The target is L-threonylcarbamoyladenylate synthase.

Target sequence: MSSEGKKMNFQTRLTAKILNLGGVVSMPTDTIQGLTCLPKYEASIQKMVQLKRRSTAKGIILLASDIRLLTAFVQEPNLLVKIQQQPYPTTYLLKANPNVSTLITGEFDTVAVRISDNPLIADLCKKCNSALLSTSANISGKQGANNSLKLNIDFQQQLDYILTPKRDNSQASRIINLHTGERLR

Starting nanobody, numbered sequentially along the chain: QVQLVESGGGLVQAGGSLRLSCAASGFTFSILEFGWYRQAPGKQRELVAAIMSDGSTKYADFVEGRFTISRGNAKNTVYLQMNSLSVEDTAVYYCATRAISRGGDLETYWGQGTQVTVSS

Folding the sequences together gives this model.
């Protein structure tokens, strides 16, 4: 195993450990460099939105490698089976369980979910046994950061870890509301 | 450039009706959910009605069957038909939607608002 492979494995394990302790991290995703925390830690969610000066009314996307990590968030888990992989990242709006935090849903009765086969996301979901909350790595209303220097400048005293970013020009995902089954085809 | 523009507000007597319009541009309109919100002076903004991409609707309890939200996908426009208006309905009415920003984040986009004034 190459020394780069050993370094990435260590960084990924450290990231998972920090997430499992309720940390807020920055990491690359299947779309953008993001801020990430686990949904079970409400204090972490609050910290993440405060770091960005993000309105809690907007809600936050749940990333998962496996639909089974999403069942606790949705009223009709059978709709998760209808999620289809797309050649582009696709975000689905599903009716949320009533007990889901408004920090996740925002001012809506739906939760935004995205299934990703990105290897880093899959590894972290497995190691954390959890979906990941994801939002862009920017102060609200400002350009996002995608390099370690800017991330350290924008967030350094508040982020618990920065997983080394890679350049990615991936497109933003589409939104599809699934609670009626429309757009599953 | 994305934009929401409300229109149709104005002065109306209690018991009267108004139809608000929200023209959306720069969005993929048919896949988005939309909401009408209102804010009276000194009060917090509150949801009035929402419409999903499939046409299903949700209303705040205070609407009490008086308002109807609808969408015209061919015109990229969301409507709020308001009937049996009372003085308590006086507010600035805003249209909003959730969409994925250019930066890949879930964002809420707001219009500028349209004033509705109900006289007794």
């Amino acid at each position: 195993m190459s020394s780069e492979g050993k370094k990435m494995n260590f960084q990924t394990r450290l990231t998972a450990k920090i997430l499992n302790l309720g940390g807020v991290v920055s990491m690359p995703t299947d779309t953008i460099q993001g801020l990430t925390c686990l949904p079970k830690y409400e204090a972490s969610i609050q910290k993440m939105v405060q770091l960005k000066r993000r309105s809690t009314a907007k809600g936050i996307i749940l990333l998962a490698s496996d639909i089974r990590l999403l069942t606790a968030f949705v009223q009709e888990p059978n709709l998760l089976v209808k999620i289809q992989q797309q050649p582009y990242p696709t975000t689905y709006l599903l009716k949320a369980n009533p007990n889901v935090s408004t920090l996740i849903t925002g001012e809506f009765d739906t939760v935004a979910v995205r299934i990703s086969d990105n290897p880093l996301i899959a590894d972290l979901c497995k190691k954390c046994n959890s979906a990941l909350l994801s939002t862009s790595a920017n102060i609200s209303g400002k350009q996002g950061a995608n390099n370690s220097l800017k991330l350290n400048i924008d967030f350094q005293q508040q982020l618990d870890y920065i997983l080394t970013p890679k350049r990615d020009n991936s497109q933003a995902s589409r939104i599809i509301n699934l609670h009626t089954g429309e757009r599953l085809r | 450039q994305v934009q929401l523009v409300e229109s149709g507000g104005g002065l109306v007597q209690a018991g009267g009706s108004l139809r608000l319009s929200c023209a959306a541009s720069g969005f993929t309109f048919s896949i988005l959910e939309f909401g009408w919100y209102r804010q009276a002076p000194g009060k917090q903004r509150e949801l009035v009605a929402a419409i999903m991409s499939d046409g299903s609707t949700k209303y705040a309890d205070f609407v009490e069957g008086r308002f109807t939200i609808s969408r015209g996908n061919a015109k990229n426009t969301v409507y709020l038909q308001m009937n049996s208006l009372s003085v308590e309905d006086t507010a600035v009415y805003y249209c909003a939607t959730r969409a994925i920003s250019r930066g890949g984040d879930l964002e809420t986009y707001w219009g500028q608002g349209t004033q509705v004034t109900v006289s007794s």

All structures and effects on binding described here are computed predictions, not laboratory measurements.

What does K58I, in the binder's CDR2, do to the starting design?

Prediction: The variant scores below the start, which remains the current lead. Neither the lysine nor the isoleucine version is placed reliably on the target, so contacts cannot explain the difference.

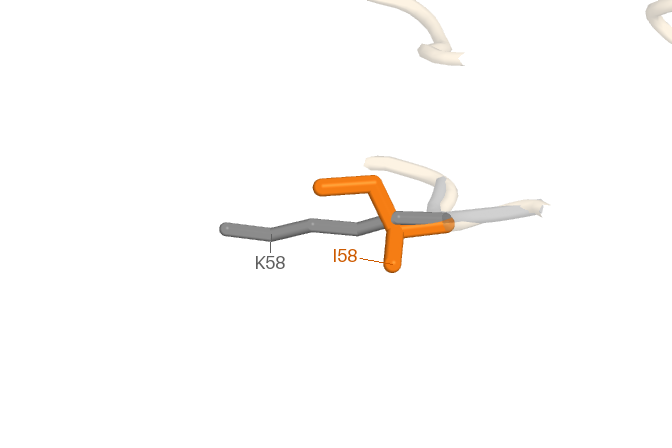
K58I, with the old binder laid onto the new pose and no target residue near enough to draw; close-ups show old side chains in gray, new ones in orange and target residues in blue. These views use one predicted model apiece and draw its polar contacts as dashes; the text follows the consensus of the predictions, so the two can differ.

What if CDR3 takes two acidic residues, through S101D and R102E?

Prediction: This pair scores above the start and becomes the current lead. Where the start has no dependable pose, the variant does, yet neither new residue keeps a consistent contact with the target. The more negative charge may matter, but the contacts offer no explanation, and neither edit can be credited alone.

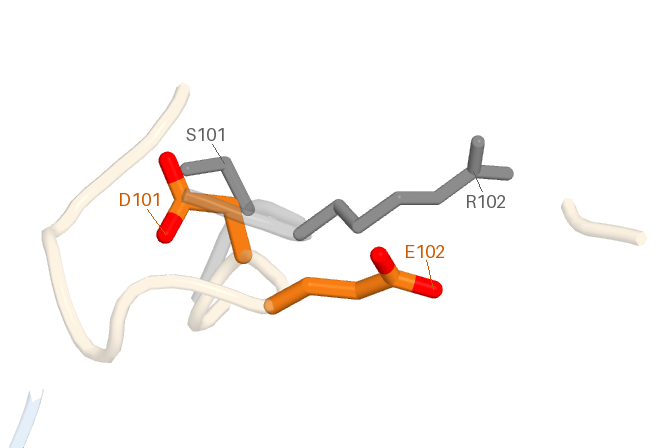
S101D and R102E, with no target residue close enough to show.

How does M52S, in CDR2, compare with the current lead?

Prediction: It scores above it and is carried forward. The methionine rests against target D109, whereas the serine forms a hydrogen bond to it. A small hydroxyl side chain is probably a better partner for that carboxylate than a long, greasy one.

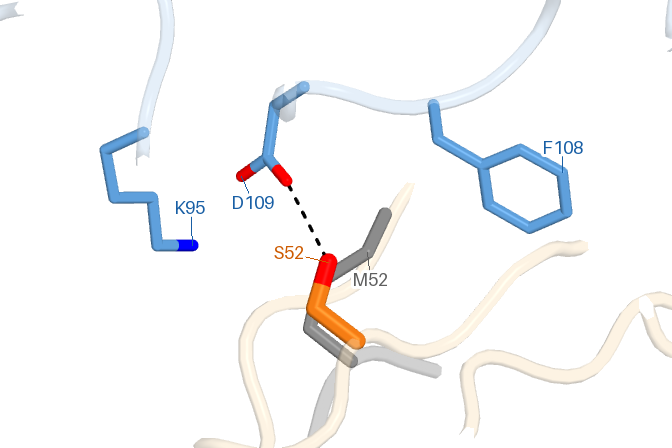
M52S beside target K95, F108 and D109.

What happens when E33L in CDR1 is combined with A99S in CDR3?

Prediction: The variant scores far below the current lead. Binder E33 lies against target L93, F108 and T110 and hydrogen-bonds to T110, while binder A99 only grazes target L178. After the edits, the binder has no reliable placement. Leucine's side chain cannot supply that hydrogen bond, but either edit could be responsible.

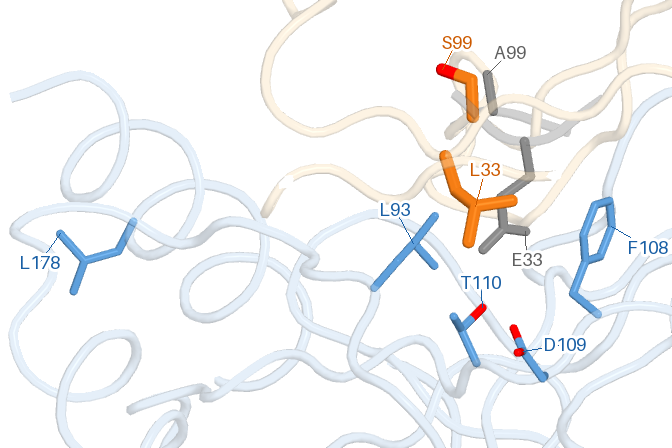
E33L and A99S with target L93, F108, D109, T110 and L178.

How does reversing the charge at that CDR1 position, with E33K, play out?

Prediction: E33K scores below the current lead. The glutamate sits near a like charge, target D109, so lysine might seem a natural fit, yet it only brushes target T180. The binder moves, gaining a salt bridge from its D105 to target K52 but losing hydrogen bonds to target E107 and D109 and a salt bridge to target K95. Glutamate's contacts apparently outweigh the nearby repulsion.

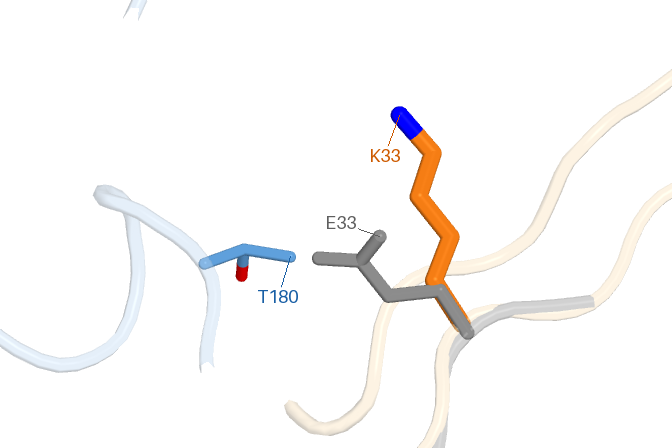
E33K near target T180, with the old binder laid onto the new pose.

What does serine do in place of a CDR2 aspartate, in D54S?

Prediction: The result scores below the current lead. The aspartate forms a salt bridge with target K95, while the serine finds no lasting partner, and binder E33 also loses touch with target L93. This suggests that a negative charge opposite target K95 is useful.

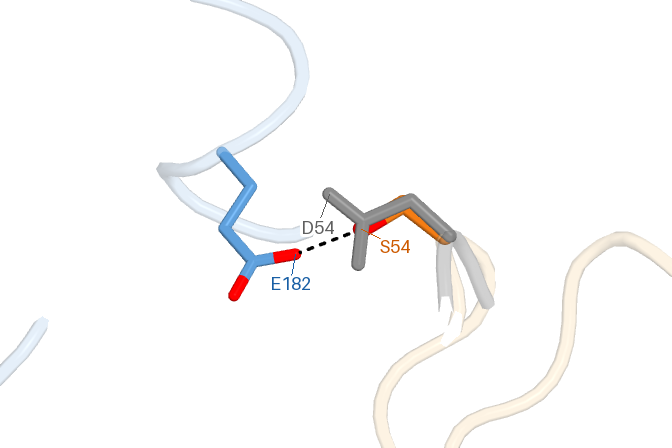
D54S near target E182, with the old binder overlaid on the new pose.

What comes of pairing E33F in CDR1 with G104N in CDR3?

Prediction: Together they score far below the current lead. The phenylalanine still meets target L93 and F108 but lacks the hydrogen bond to T110. The asparagine touches target T31 and hydrogen-bonds to target R114, as the glycine backbone does. The pose changes, and although salt bridges form to target D109 and K52, binder Y37, S52 and D54 lose their polar links to target E107, D109 and K95. The two edits' effects cannot be separated here.

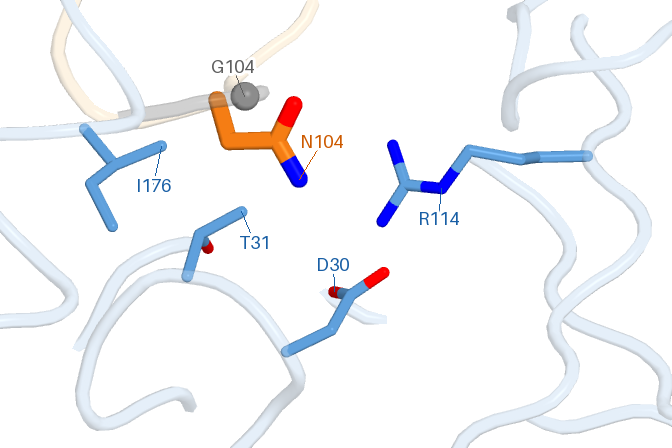
G104N among target D30, T31, R114 and I176.

How does the design respond to L106I, which swaps one isomer for another in CDR3?

Prediction: It scores below the current lead. The leucine nestles against target G59, I60, I61 and A112, and its backbone hydrogen-bonds to target R54. Isoleucine keeps target I60 and I61 and adds target K58, but loses the rest. Branching closer to the backbone probably fits this spot less well, even with similar hydrophobicity.

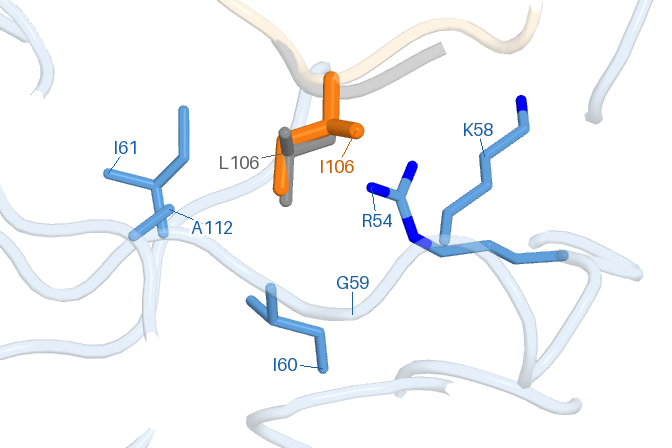
L106I with target R54, K58, G59, I60, I61 and A112.

What follows from removing a CDR1 side chain with E33G?

Prediction: This variant scores far below the current lead. Glycine keeps none of the glutamate's contacts with target L93, F108 and T110. The binder shifts, picking up a salt bridge to target K52 while giving up hydrogen bonds to target D109 and R114. No replacement tried at position 33 shows the bond to target T110, so that bond plausibly helps set the pose.

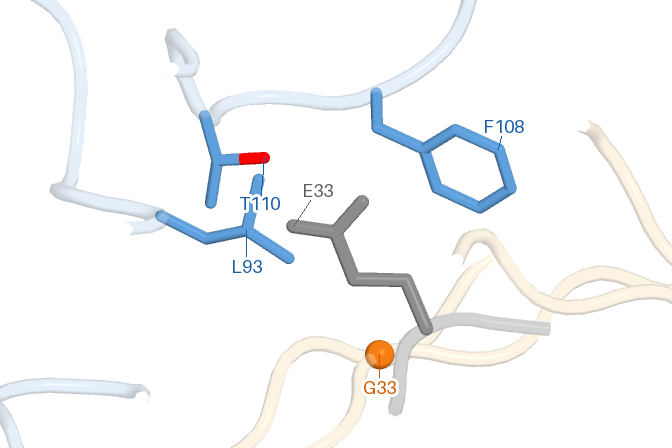
E33G opposite target L93, F108 and T110.

Where does G104W, in CDR3, leave the design?

Prediction: It scores far below the current lead. Tryptophan preserves the backbone hydrogen bond to target R114 and adds contact with target T31 and P89. However, the pose moves: binder I100 leaves target L178, and binder G103 and S52 lose their hydrogen bonds to target T31 and D109. The loop seems to need glycine's small size or flexibility here.

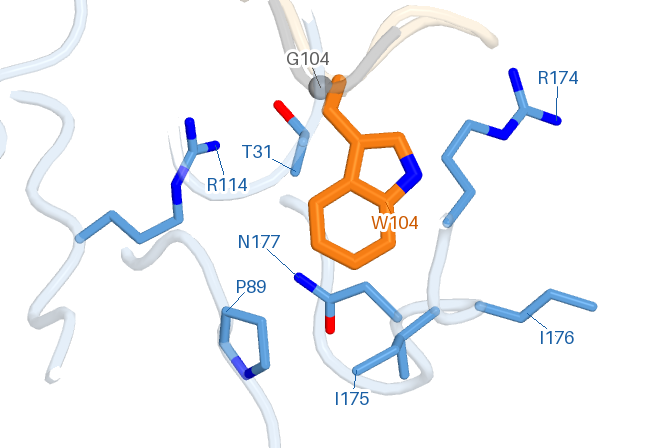
G104W with nearby target residues including T31, P89, R114 and I176.

What is the effect of lengthening a CDR3 acid by one carbon, with D105E?

Prediction: The longer acid scores far below the current lead. Aspartate forms a salt bridge with target R54 and hydrogen bonds with target T135 and S136. Glutamate still reaches T135 and the S136 backbone but loses the salt bridge, and the shifted binder drops contacts with target D109, L178 and T31. Since the charge is unchanged, geometry is the likely cause.

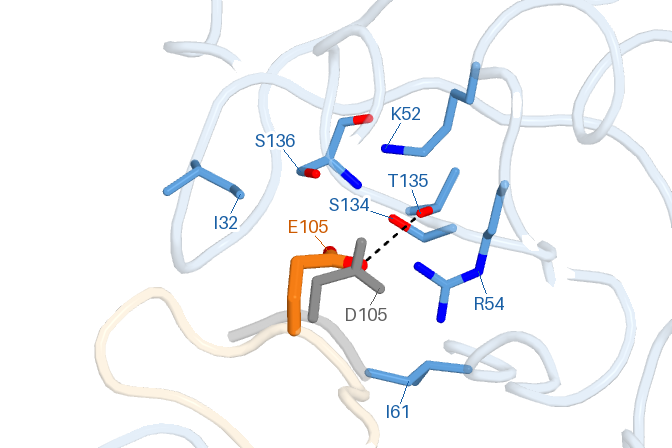
D105E with nearby target residues including K52, R54, T135 and S136.

And what about T108L, further along CDR3?

Prediction: This variant scores far above the current lead and takes its place. Threonine contacts only target K58, whereas leucine also reaches target A57 and F108. A methyl group, an aromatic ring and the hydrocarbon stem of a lysine offer a nonpolar surface, which the larger, greasier side chain probably covers better.

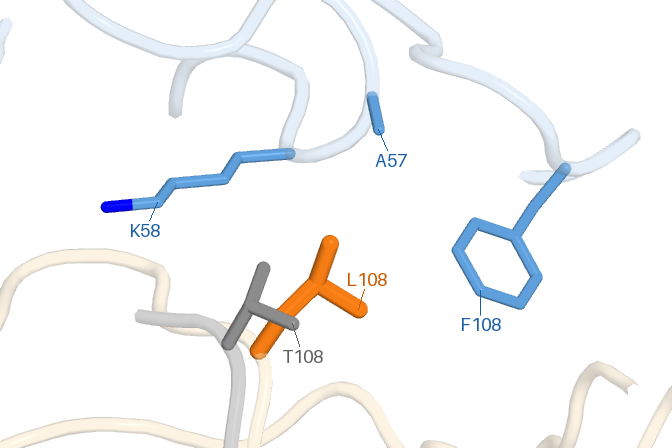
T108L beside target A57, K58 and F108.

How do R98I and I100T, both in CDR3, fare together?

Prediction: They score far below the current lead. The arginine hydrogen-bonds to the backbone of target K58, T105 and T110 and leans on target F108; isoleucine touches K58 and F108 without those bonds. At position 100, threonine keeps target T91 but loses I176 and L178. Binder L108 also parts from target F108, and binder S52 loses its bond to target D109. Lost hydrogen bonds and lost nonpolar contact could both contribute.

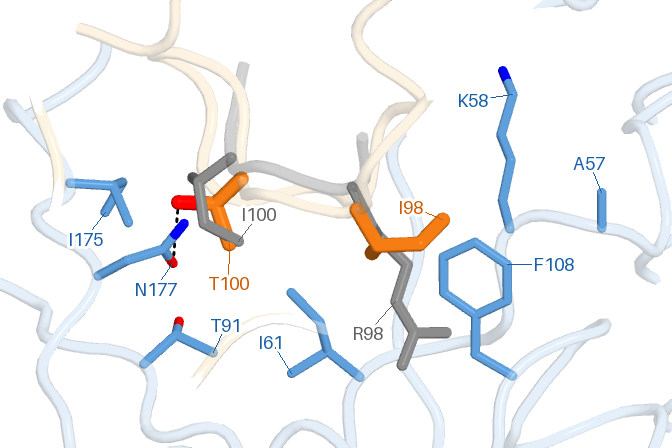
R98I and I100T with target residues including K58, I61, T91 and F108.

What results from the neighbouring CDR3 edits G104K and D105L?

Prediction: The combination scores far below the current lead. Lysine retains the backbone bond to target R114 and touches target T31. Leucine sits against target I32 and S136, without the aspartate's salt bridge or hydrogen bonds. Binder I100 also loses target I176 and L178, and binder G103 its bond to target T31. Both positions fare poorly when edited singly, so either edit may be costly.

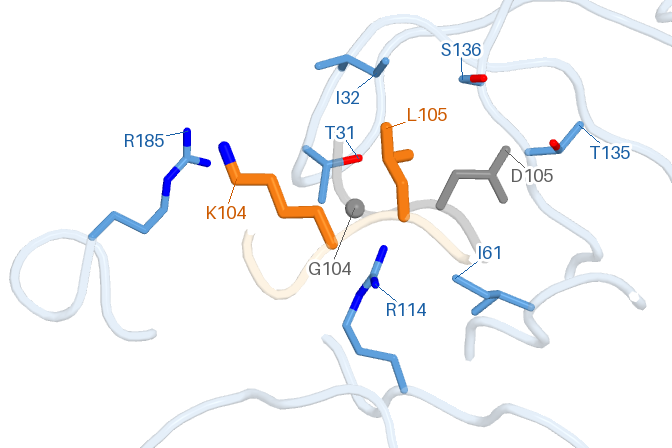
G104K and D105L with target residues including T31, I32, R114, T135 and S136.

What does an aromatic ring in CDR1 bring, through G35Y?

Prediction: G35Y scores far below the current lead. Glycine only skims target F108, and tyrosine makes fuller contact with it. But the binder repositions, so that its E33 and A50 lose target F108 and its L47 loses target E107, despite new contacts with target T180 and R185. The ring probably takes up room that target F108 needs.

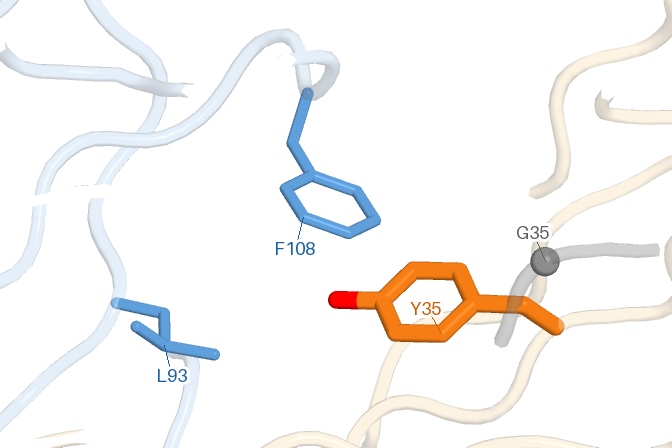
G35Y next to target L93 and F108.

The best design overall carries M52S, S101D, R102E and T108L. It scores far above the start and has a confidently predicted interface.

Final sequence: QVQLVESGGGLVQAGGSLRLSCAASGFTFSILEFGWYRQAPGKQRELVAAISSDGSTKYADFVEGRFTISRGNAKNTVYLQMNSLSVEDTAVYYCATRAIDEGGDLELYWGQGTQVTVSS

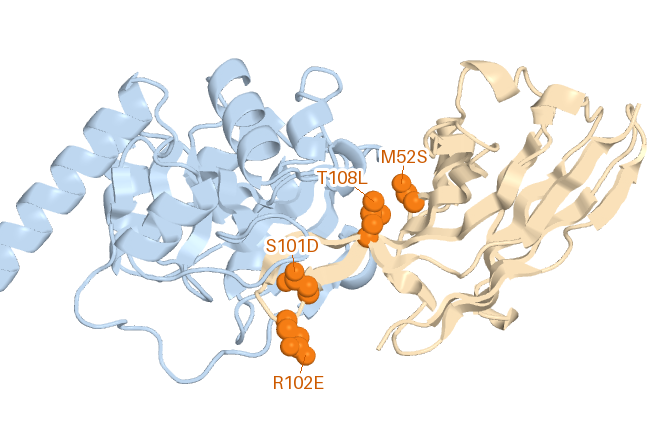
The whole final complex, with the target in pale blue, the binder in pale orange and side chains that differ from the start as orange spheres.

What, then, does this target want from a binder? The predictions favor a CDR3 that combines precise polar contacts with well-fitted nonpolar ones. Binder R98 bonds to the target backbone, and the short acid D105 engages target R54, T135 and S136. Binder glycines 103 and 104 offer their backbones to target T31 and R114. Among the hydrophobic residues, binder I100 covers target T91, I176 and L178, binder L106 fits against target I60, I61 and A112, and binder L108, the edit with the largest modelled gain, spans target A57, K58 and F108.

Outside CDR3, they favor glutamate at binder position 33 for target T110, a small hydrogen-bonding residue at 52 for target D109, an acid at 54 for target K95, and glycine at 35 beside target F108. Binder Y37, L47 and K58 also meet target E107 in the final model. The acidic pair at binder positions 101 and 102 is favored too, though no contact explains why.

The predictions argue against adding bulk at binder positions 35 or 104, replacing E33, lengthening D105, changing the branching of L106, or giving up R98 and I100 together. A new local contact is not expected to improve binding when it displaces the surrounding ones.